Q: What is the target, and where does the binder sit?

A: It is the chemotaxis protein CheW from an Alphaproteobacteria bacterium. A 67-residue minibinder lies across a patch of strands and loops. All structures and binding outcomes here are computed, not measured.

Q: The target sequence is MTTNQASDLFDKGGSENLYLTVKVGDQPFGIPVLRVHDVSMAQKVTSVPLAPPEIVGALNLRGRIVTVIDVARKLKLANATTSENKNAMFVVIEYENELYSLKVDSVGEVISPDPQSFESNPSNMEQGWREVSFGICRLEGELLVLINLERFFGGAIQVDTIS

The starting binder is NRLLVAGGSPEERERIKREFAESAFEQSRDATPEEERQIRKFFKREASKFFPADEFDAVFQEYEAEQ

In silico complex, binder last:
């Protein structure tokens, strides 16, 4: 029997329901807090020649090389200006035993969304978000996108940072 | 791979190999020896998507010697 993501979060009693809220453009989204390793101001990164446009570069995080991904570019969002944002933030996450730094416009609070507020994606959601979303939760008059990291990474990111 | 698709010249390919080495060296500033090994491994792996891996080692050694 296949269990959907919202049901799994509810069944674990809340500790698996914690999300770090972040924004890209005007769109808030949640990253599972258990996957978050570090949050910092964006800083200079080293160029990675020939990398895809969404790759900002690489940085050394305490001896590990971490690829920095511009989330807006990765999702092909129409109006995002994260590359121009002087106050952008890096959120370092773990996926499949690799570390990645997500460049985002801002970082908010850790929240535990009410499972009853979970909804499927609205029909008018921008395609970039729809493709990587489990669904949404209502948060203070805004819709929080619940990101599916497997869809975000497409099952395989081929920038090999640690082996 | 983009250079191969775009038909990049031999001079352009050599310049790009040196950029990988330059990036590795820049990231290694103030690094411990173990960190330097990990940085070099990362950029060698990235360069190997486009060039033979032993070519990165040769270019990196030349670049490092010039510094």
């Amino acid at each position: 029997m296949t269990t959907n993501q919202a049901s799994d979060l509810f069944d674990k009693g809340g500790s698996e329901n914690l999300y770090l809220t972040v924004k890209v453009g005007d769109q808030p989204f949640g990253i599972p807090v258990l996957r978050v390793h570090d949050v910092s101001m964006a800083q200079k990164v080293t160029s990675v020649p020939l990398a895809p446009p969404e790759i900002v570069g690489a940085l050394n995080l305490r001896g590990r090389i971490v690829t920095v991904i511009d989330v807006a570019r990765k999702l092909k969002l129409a109006n995002a200006t994260t590359s121009e944002n002087k106050n952008a933030m890096f959120v370092v996450i773990e996926y499949e035993n690799e570390l990645y730094s997500l460049k985002v416009d801002s970082v908010g609070e850790v929240i535990s969304p009410d499972p009853q507020s979970f909804e499927s994606n609205p029909s008018n959601m921008e395609q970039g978000w729809r493709e990587v979303s489990f669904g949404i939760c209502r948060l203070e008059g805004e819709l929080l996108v619940l990101i599916n990291l497997e869809r975000f990474f497409g099952g395989a990111i081929q920038v090999d940072t640690i082996s | 791979n983009r250079l191969l698709v775009a038909g990049g010249s031999p001079e352009e390919r050599e310049r790009i190999k040196r950029e990988f080495a330059e990036s590795a060296f820049e990231q290694s500033r103030d690094a411990t020896p173990e960190e330097e090994r990990q940085i070099r491994k990362f950029f060698k792996r990235e360069a190997s998507k486009f060039f033979p891996a032993d070519e990165f080692d040769a270019v990196f050694q030349e670049y490092e010697a010039e510094q």

Which parts meet?

A: The binder's second and third helices face target loop residues T46 to L50 and strand residues A58, L59 and I65, a largely nonpolar surface.

Q: Following E46D, how does the binder compare with the starting baseline?

A: It is predicted to bind worse. Binder E46, in helix 3, rests against target V48. Aspartate keeps the charge but is shorter, so reach may matter, though the variant has no reliable pose to show it.

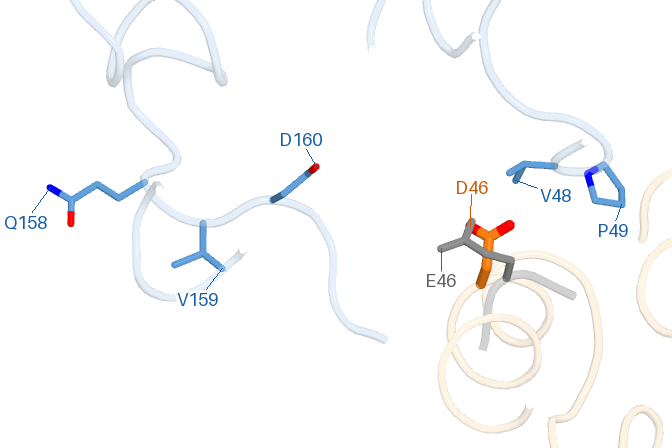
E46D near target V48 and P49, with the old side chain gray, the new one orange and target residues blue. Only one of the repeated predictions is pictured each time, with dashes for its possible hydrogen bonds; the discussion ignores those that don't recur across predictions.

Q: Is complex formation favoured or disfavoured by F42P?

A: Strongly disfavoured, the prediction says. Binder F42, in helix 3, covers target V48, A58 and I65. Proline removes the ring and probably distorts the helix, and the binder's placement becomes uncertain.

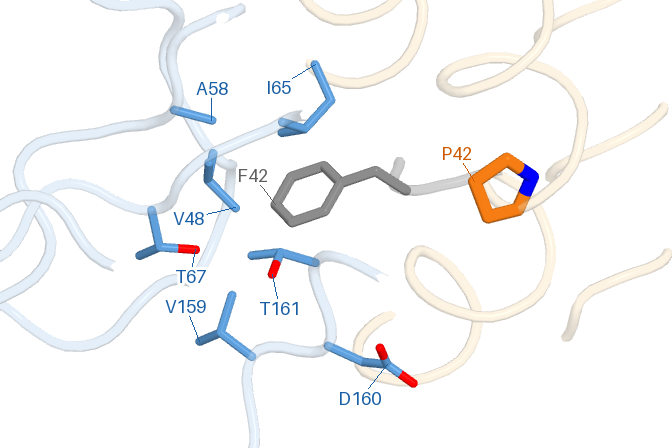
F42P overlaid on the baseline pose, near target V48, A58 and I65.

Q: Can I order Q38M with E46L without worrying about losing binding?

A: No, predicted binding drops sharply. Binder Q38 only grazes target G63 and I65, while E46 meets target V48. Both become nonpolar, yet no dependable pose emerges, and neither mutation can be blamed individually.

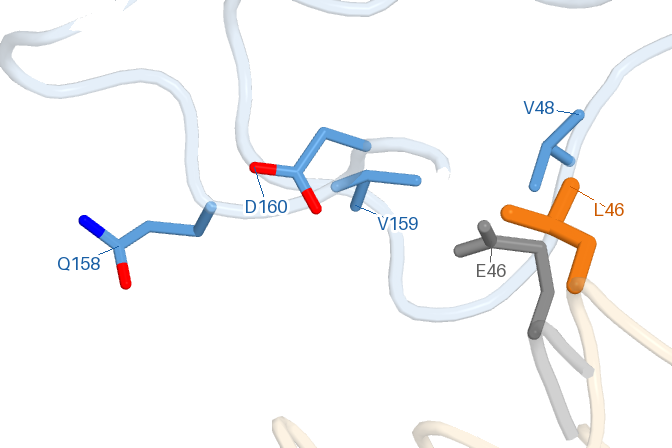
E46L near target V48, V159 and D160.

Q: Determine whether binding rises after F20V.

A: No, it falls steeply in the model. Binder F20, in helix 2, lies against target P49. Aromatic rings pair well with proline, and valine is probably too small to substitute. No convincing pose remains.

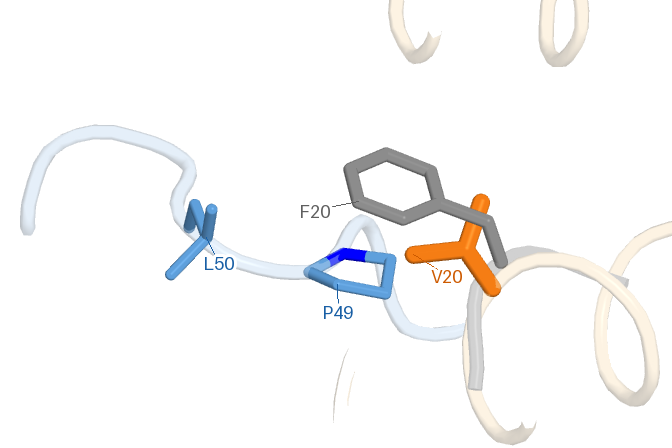
F20V overlaid on the baseline pose, near target P49 and L50.

Q: Rate F43S as positive, negative or null for affinity.

A: Strongly negative, by prediction. Binder F43 presses against target T46 and V48. Small, polar serine would leave that surface uncovered, which may be why the pose becomes unreliable.

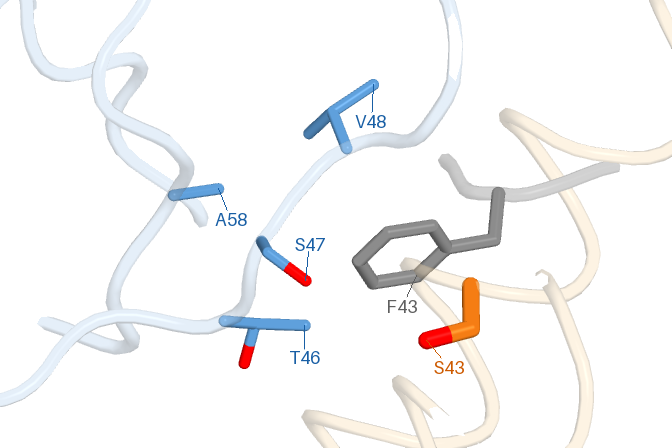
F43S near target T46 and V48.

Q: How does Q38E compare with the baseline?

A: It is predicted to bind better and becomes the baseline. Glutamate adds a negative charge but brushes target G63 and I65 just as glutamine does, so the contacts do not explain the gain.

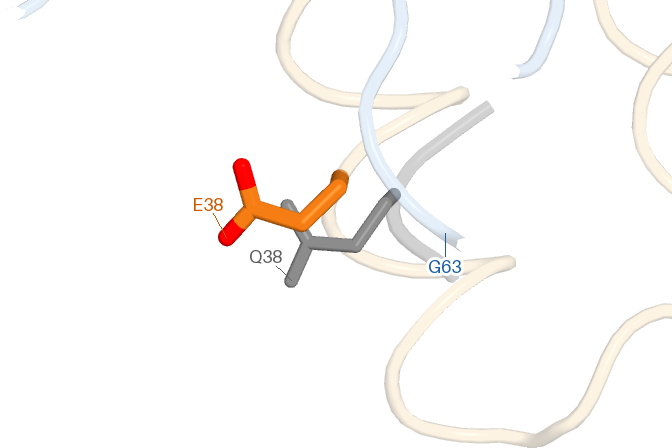
Q38E near target G63.

Q: Do G8M and I39V together favour complex formation?

A: Yes, in the model, and both carry forward. Binder loop position 8 goes from no steady contact to skimming target L50, and the smaller V39 keeps I39's contact with target I65. Binder Q27 gains a hydrogen bond to the target N60 backbone, while F42 leaves target V48. The credit cannot be divided.

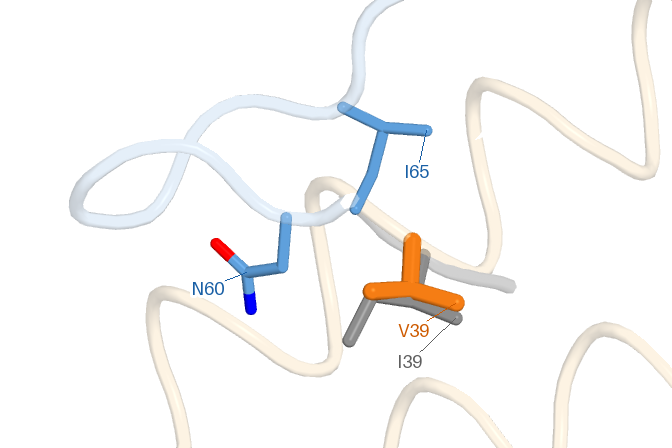
I39V near target N60 and I65.

Q: Can I order F42R without losing binding?

A: No, expect a large drop. Binder F42 here covers target A58 and I65, and arginine would put a charge on that nonpolar patch. As with proline, no trustworthy pose results, suggesting that the ring matters.

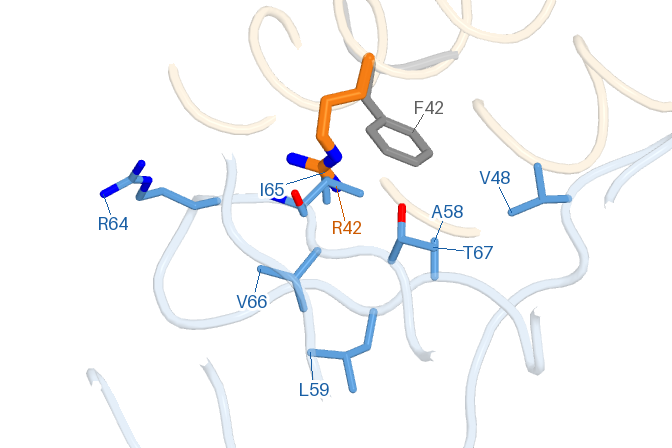
F42R overlaid on the baseline pose, near target V48, A58 and I65.

Q: Does binding rise after Q27M?

A: Yes, predicted binding rises, making this the baseline. Binder Q27, in helix 2, hydrogen-bonds to target T46 and the backbone of A58 and N60. Methionine gives up those bonds and nestles against target T46, A58, L59, N60 and I65, so close nonpolar packing seems worth more here. Binder E35 also gains contacts with target N60 and R62, and F42 regains target V48, although V39 loses target I65.

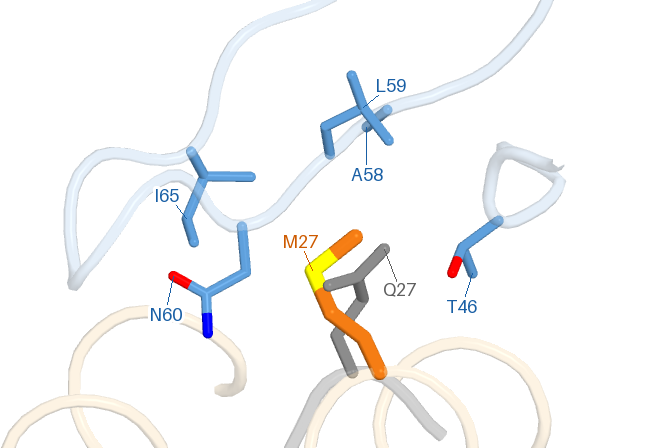
Q27M among target T46, A58, L59, N60 and I65.

Q: How would you rate T32S for affinity?

A: Null, most likely, in the prediction, so the baseline stays. Binder position 32 sits in a loop, where neither threonine nor serine steadily touches the target.

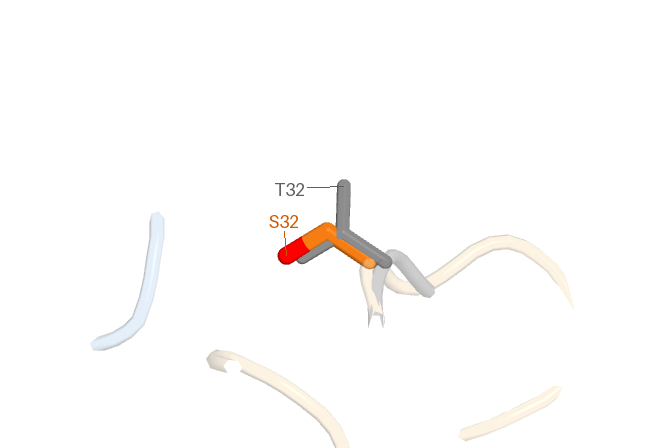
T32S, with no target residue close enough to be drawn.

Q: Following F20I and F42V, how does the binder compare?

A: It is predicted to bind far worse, with no credible pose. Binder F20 covers target P49, and F42 covers target V48, A58 and I65. Both replacements are nonpolar but smaller and branched, so hydrophobicity alone seems insufficient, though their effects are not separated.

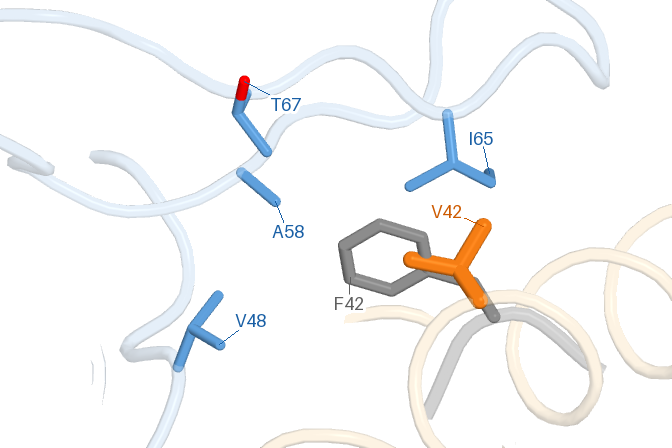
F42V overlaid on the baseline pose, near target V48, A58 and I65.

Q: Is complex formation favoured or disfavoured by E38K?

A: Neither, according to the model, and E38 stays. Lysine settles against target G63, which glutamate only brushes. Reversing the charge changes little, which argues against negative charge as the reason for the Q38E gain.

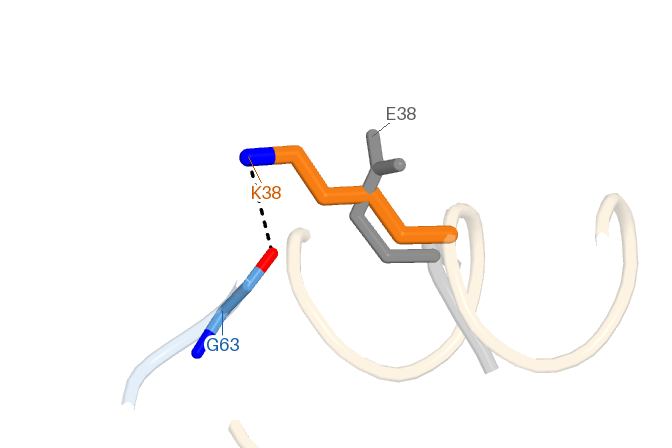
E38K near target G63.

Q: Can I order F50Y without worrying?

A: Yes, predicted binding holds steady, though the baseline keeps F50. Either ring at this helix 3 position leans on target L50, and the added hydroxyl appears harmless.

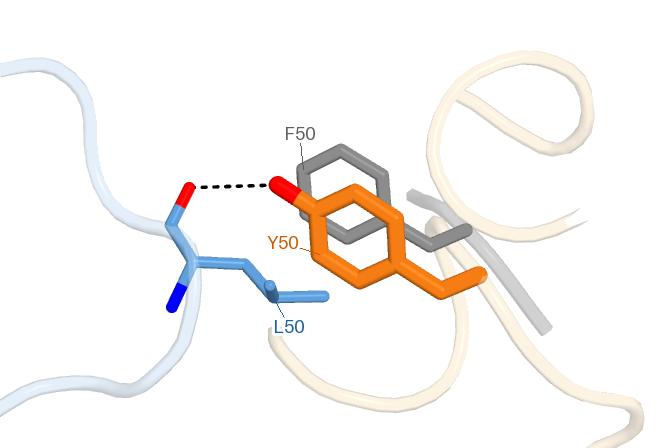
F50Y beside target L50.

Q: Determine whether binding rises after E19V.

A: No, it stays flat in the model, and E19 is retained. Glutamate and valine both touch target P49 from helix 2, so this contact apparently needs no charge.

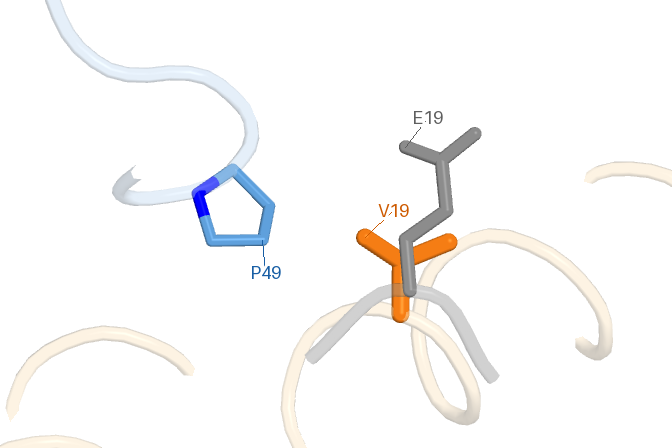
E19V beside target P49.

Q: Is E35D positive, negative or null for affinity?

A: The prediction is null, and E35 remains. The shorter aspartate keeps the binder's hydrogen bond to target N60 but stops lying against target R62 and G63, suggesting that this packing adds little.

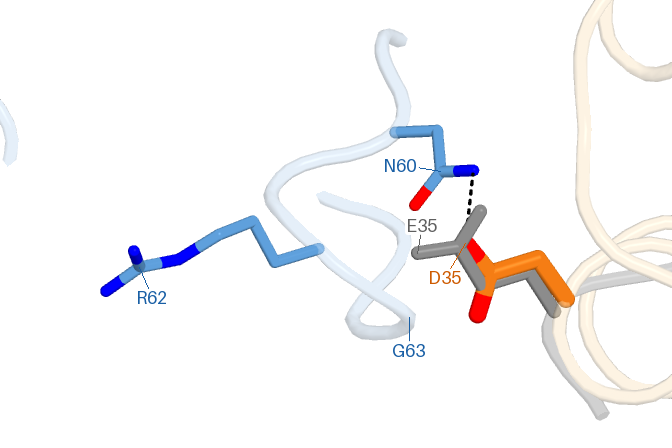
E35D near target N60, R62 and G63.

Q: How does S23P with E46R compare with the baseline?

A: It is predicted to bind worse. Binder position 23 trades a hydrogen bond to the target S47 backbone for contact with target P49, and proline may strain helix 2. Position 46 leaves target V48 to touch D160 and bond to the V159 backbone. Binder E35 loses target N60 and R62, while V39 regains target I65. Either mutation could be responsible.

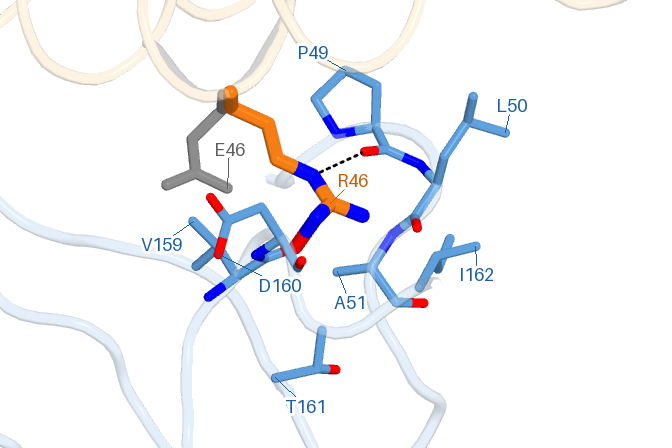
E46R near target P49, V159 and D160.

Q: Is complex formation favoured by F42L with F43N?

A: It is heavily disfavoured in the model, which finds no secure pose. Both binder rings meet target V48, with F42 also covering A58 and I65. Smaller leucine and polar asparagine probably cover that surface poorly, consistent with the earlier single mutations at these positions.

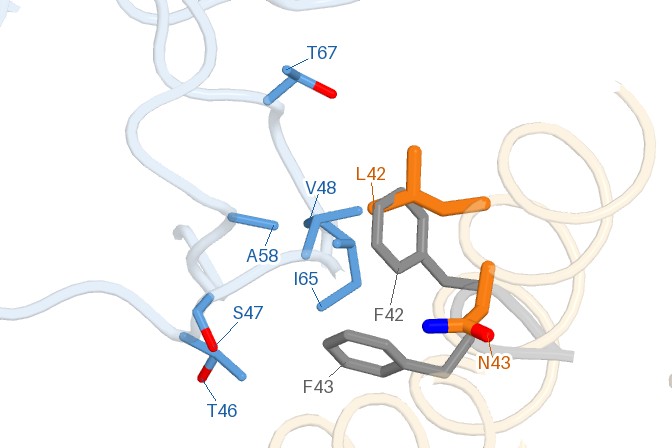
F42L and F43N near target T46, V48, A58 and I65.

Q: Can I order M27Q with E38D without losing binding?

A: No, a large loss is predicted. Binder Q27 restores hydrogen bonds to target T46, A58 and N60, while D38 only skims target G63, I65 and I162. Binder E35 loses target N60 and R62, and F42 loses target V48. Undoing Q27M probably contributes, but D38's share is unknown.

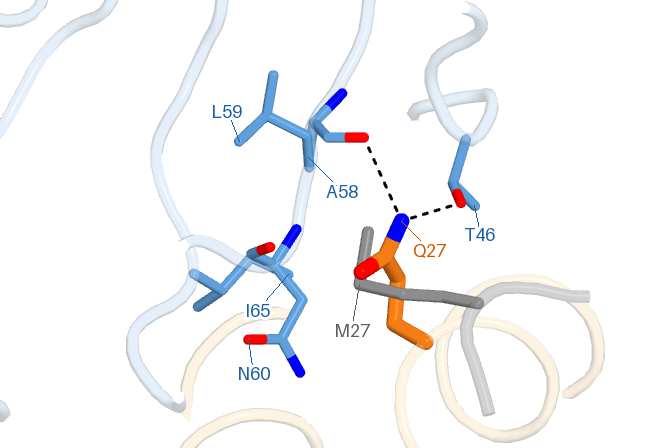
M27Q among target T46, A58, L59, N60 and I65.

Q: Does binding rise after F20Y with E38R?

A: No, predicted binding stays level, and the baseline stands. Binder Y20 keeps a ring against target P49 and adds a hydrogen bond to its backbone. Binder R38 bonds to the target G63 backbone, but E35 loses target N60 and R62. Gains and losses may cancel.

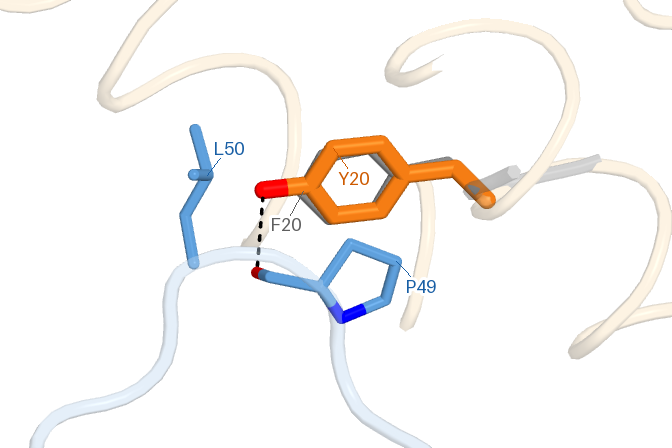
F20Y near target P49 and L50.

Q: Which design is best overall?

A: The one carrying G8M, Q27M, Q38E and I39V. It is predicted to bind far better than the start, with a confidently modelled interface.

Its sequence is NRLLVAGMSPEERERIKREFAESAFEMSRDATPEEEREVRKFFKREASKFFPADEFDAVFQEYEAEQ

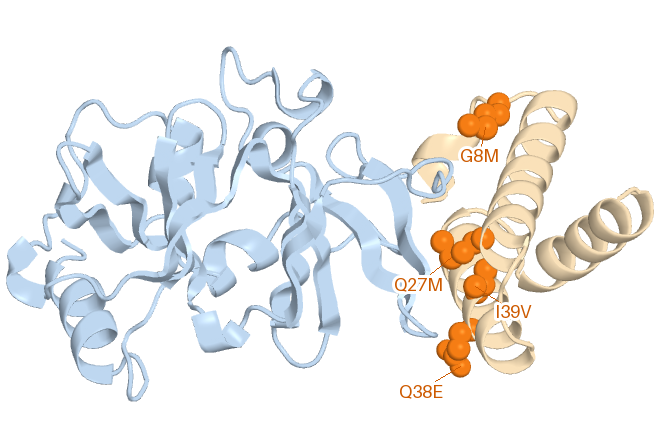
The final complex, with the target pale blue, the binder pale orange and side chains that differ from the start as orange spheres.

Q: What does this target want from a binder?

A: The predictions favour aromatic rings on its nonpolar patch: binder F20 against target P49, F42 over target V48, A58 and I65, and F43 beside target V48. At binder position 27 they prefer methionine, lying among target T46, A58, L59, N60 and I65, to a hydrogen-bonding glutamine.

They also favour keeping binder E46, since every design replacing it fares worse, although only aspartate is tried alone. Binder positions 19, 32, 35 and 50 tolerate the substitutions tried, and position 38 accepts glutamate or lysine. What the predictions disfavour most is trading the rings at 20, 42 and 43 for smaller, charged or helix-breaking residues.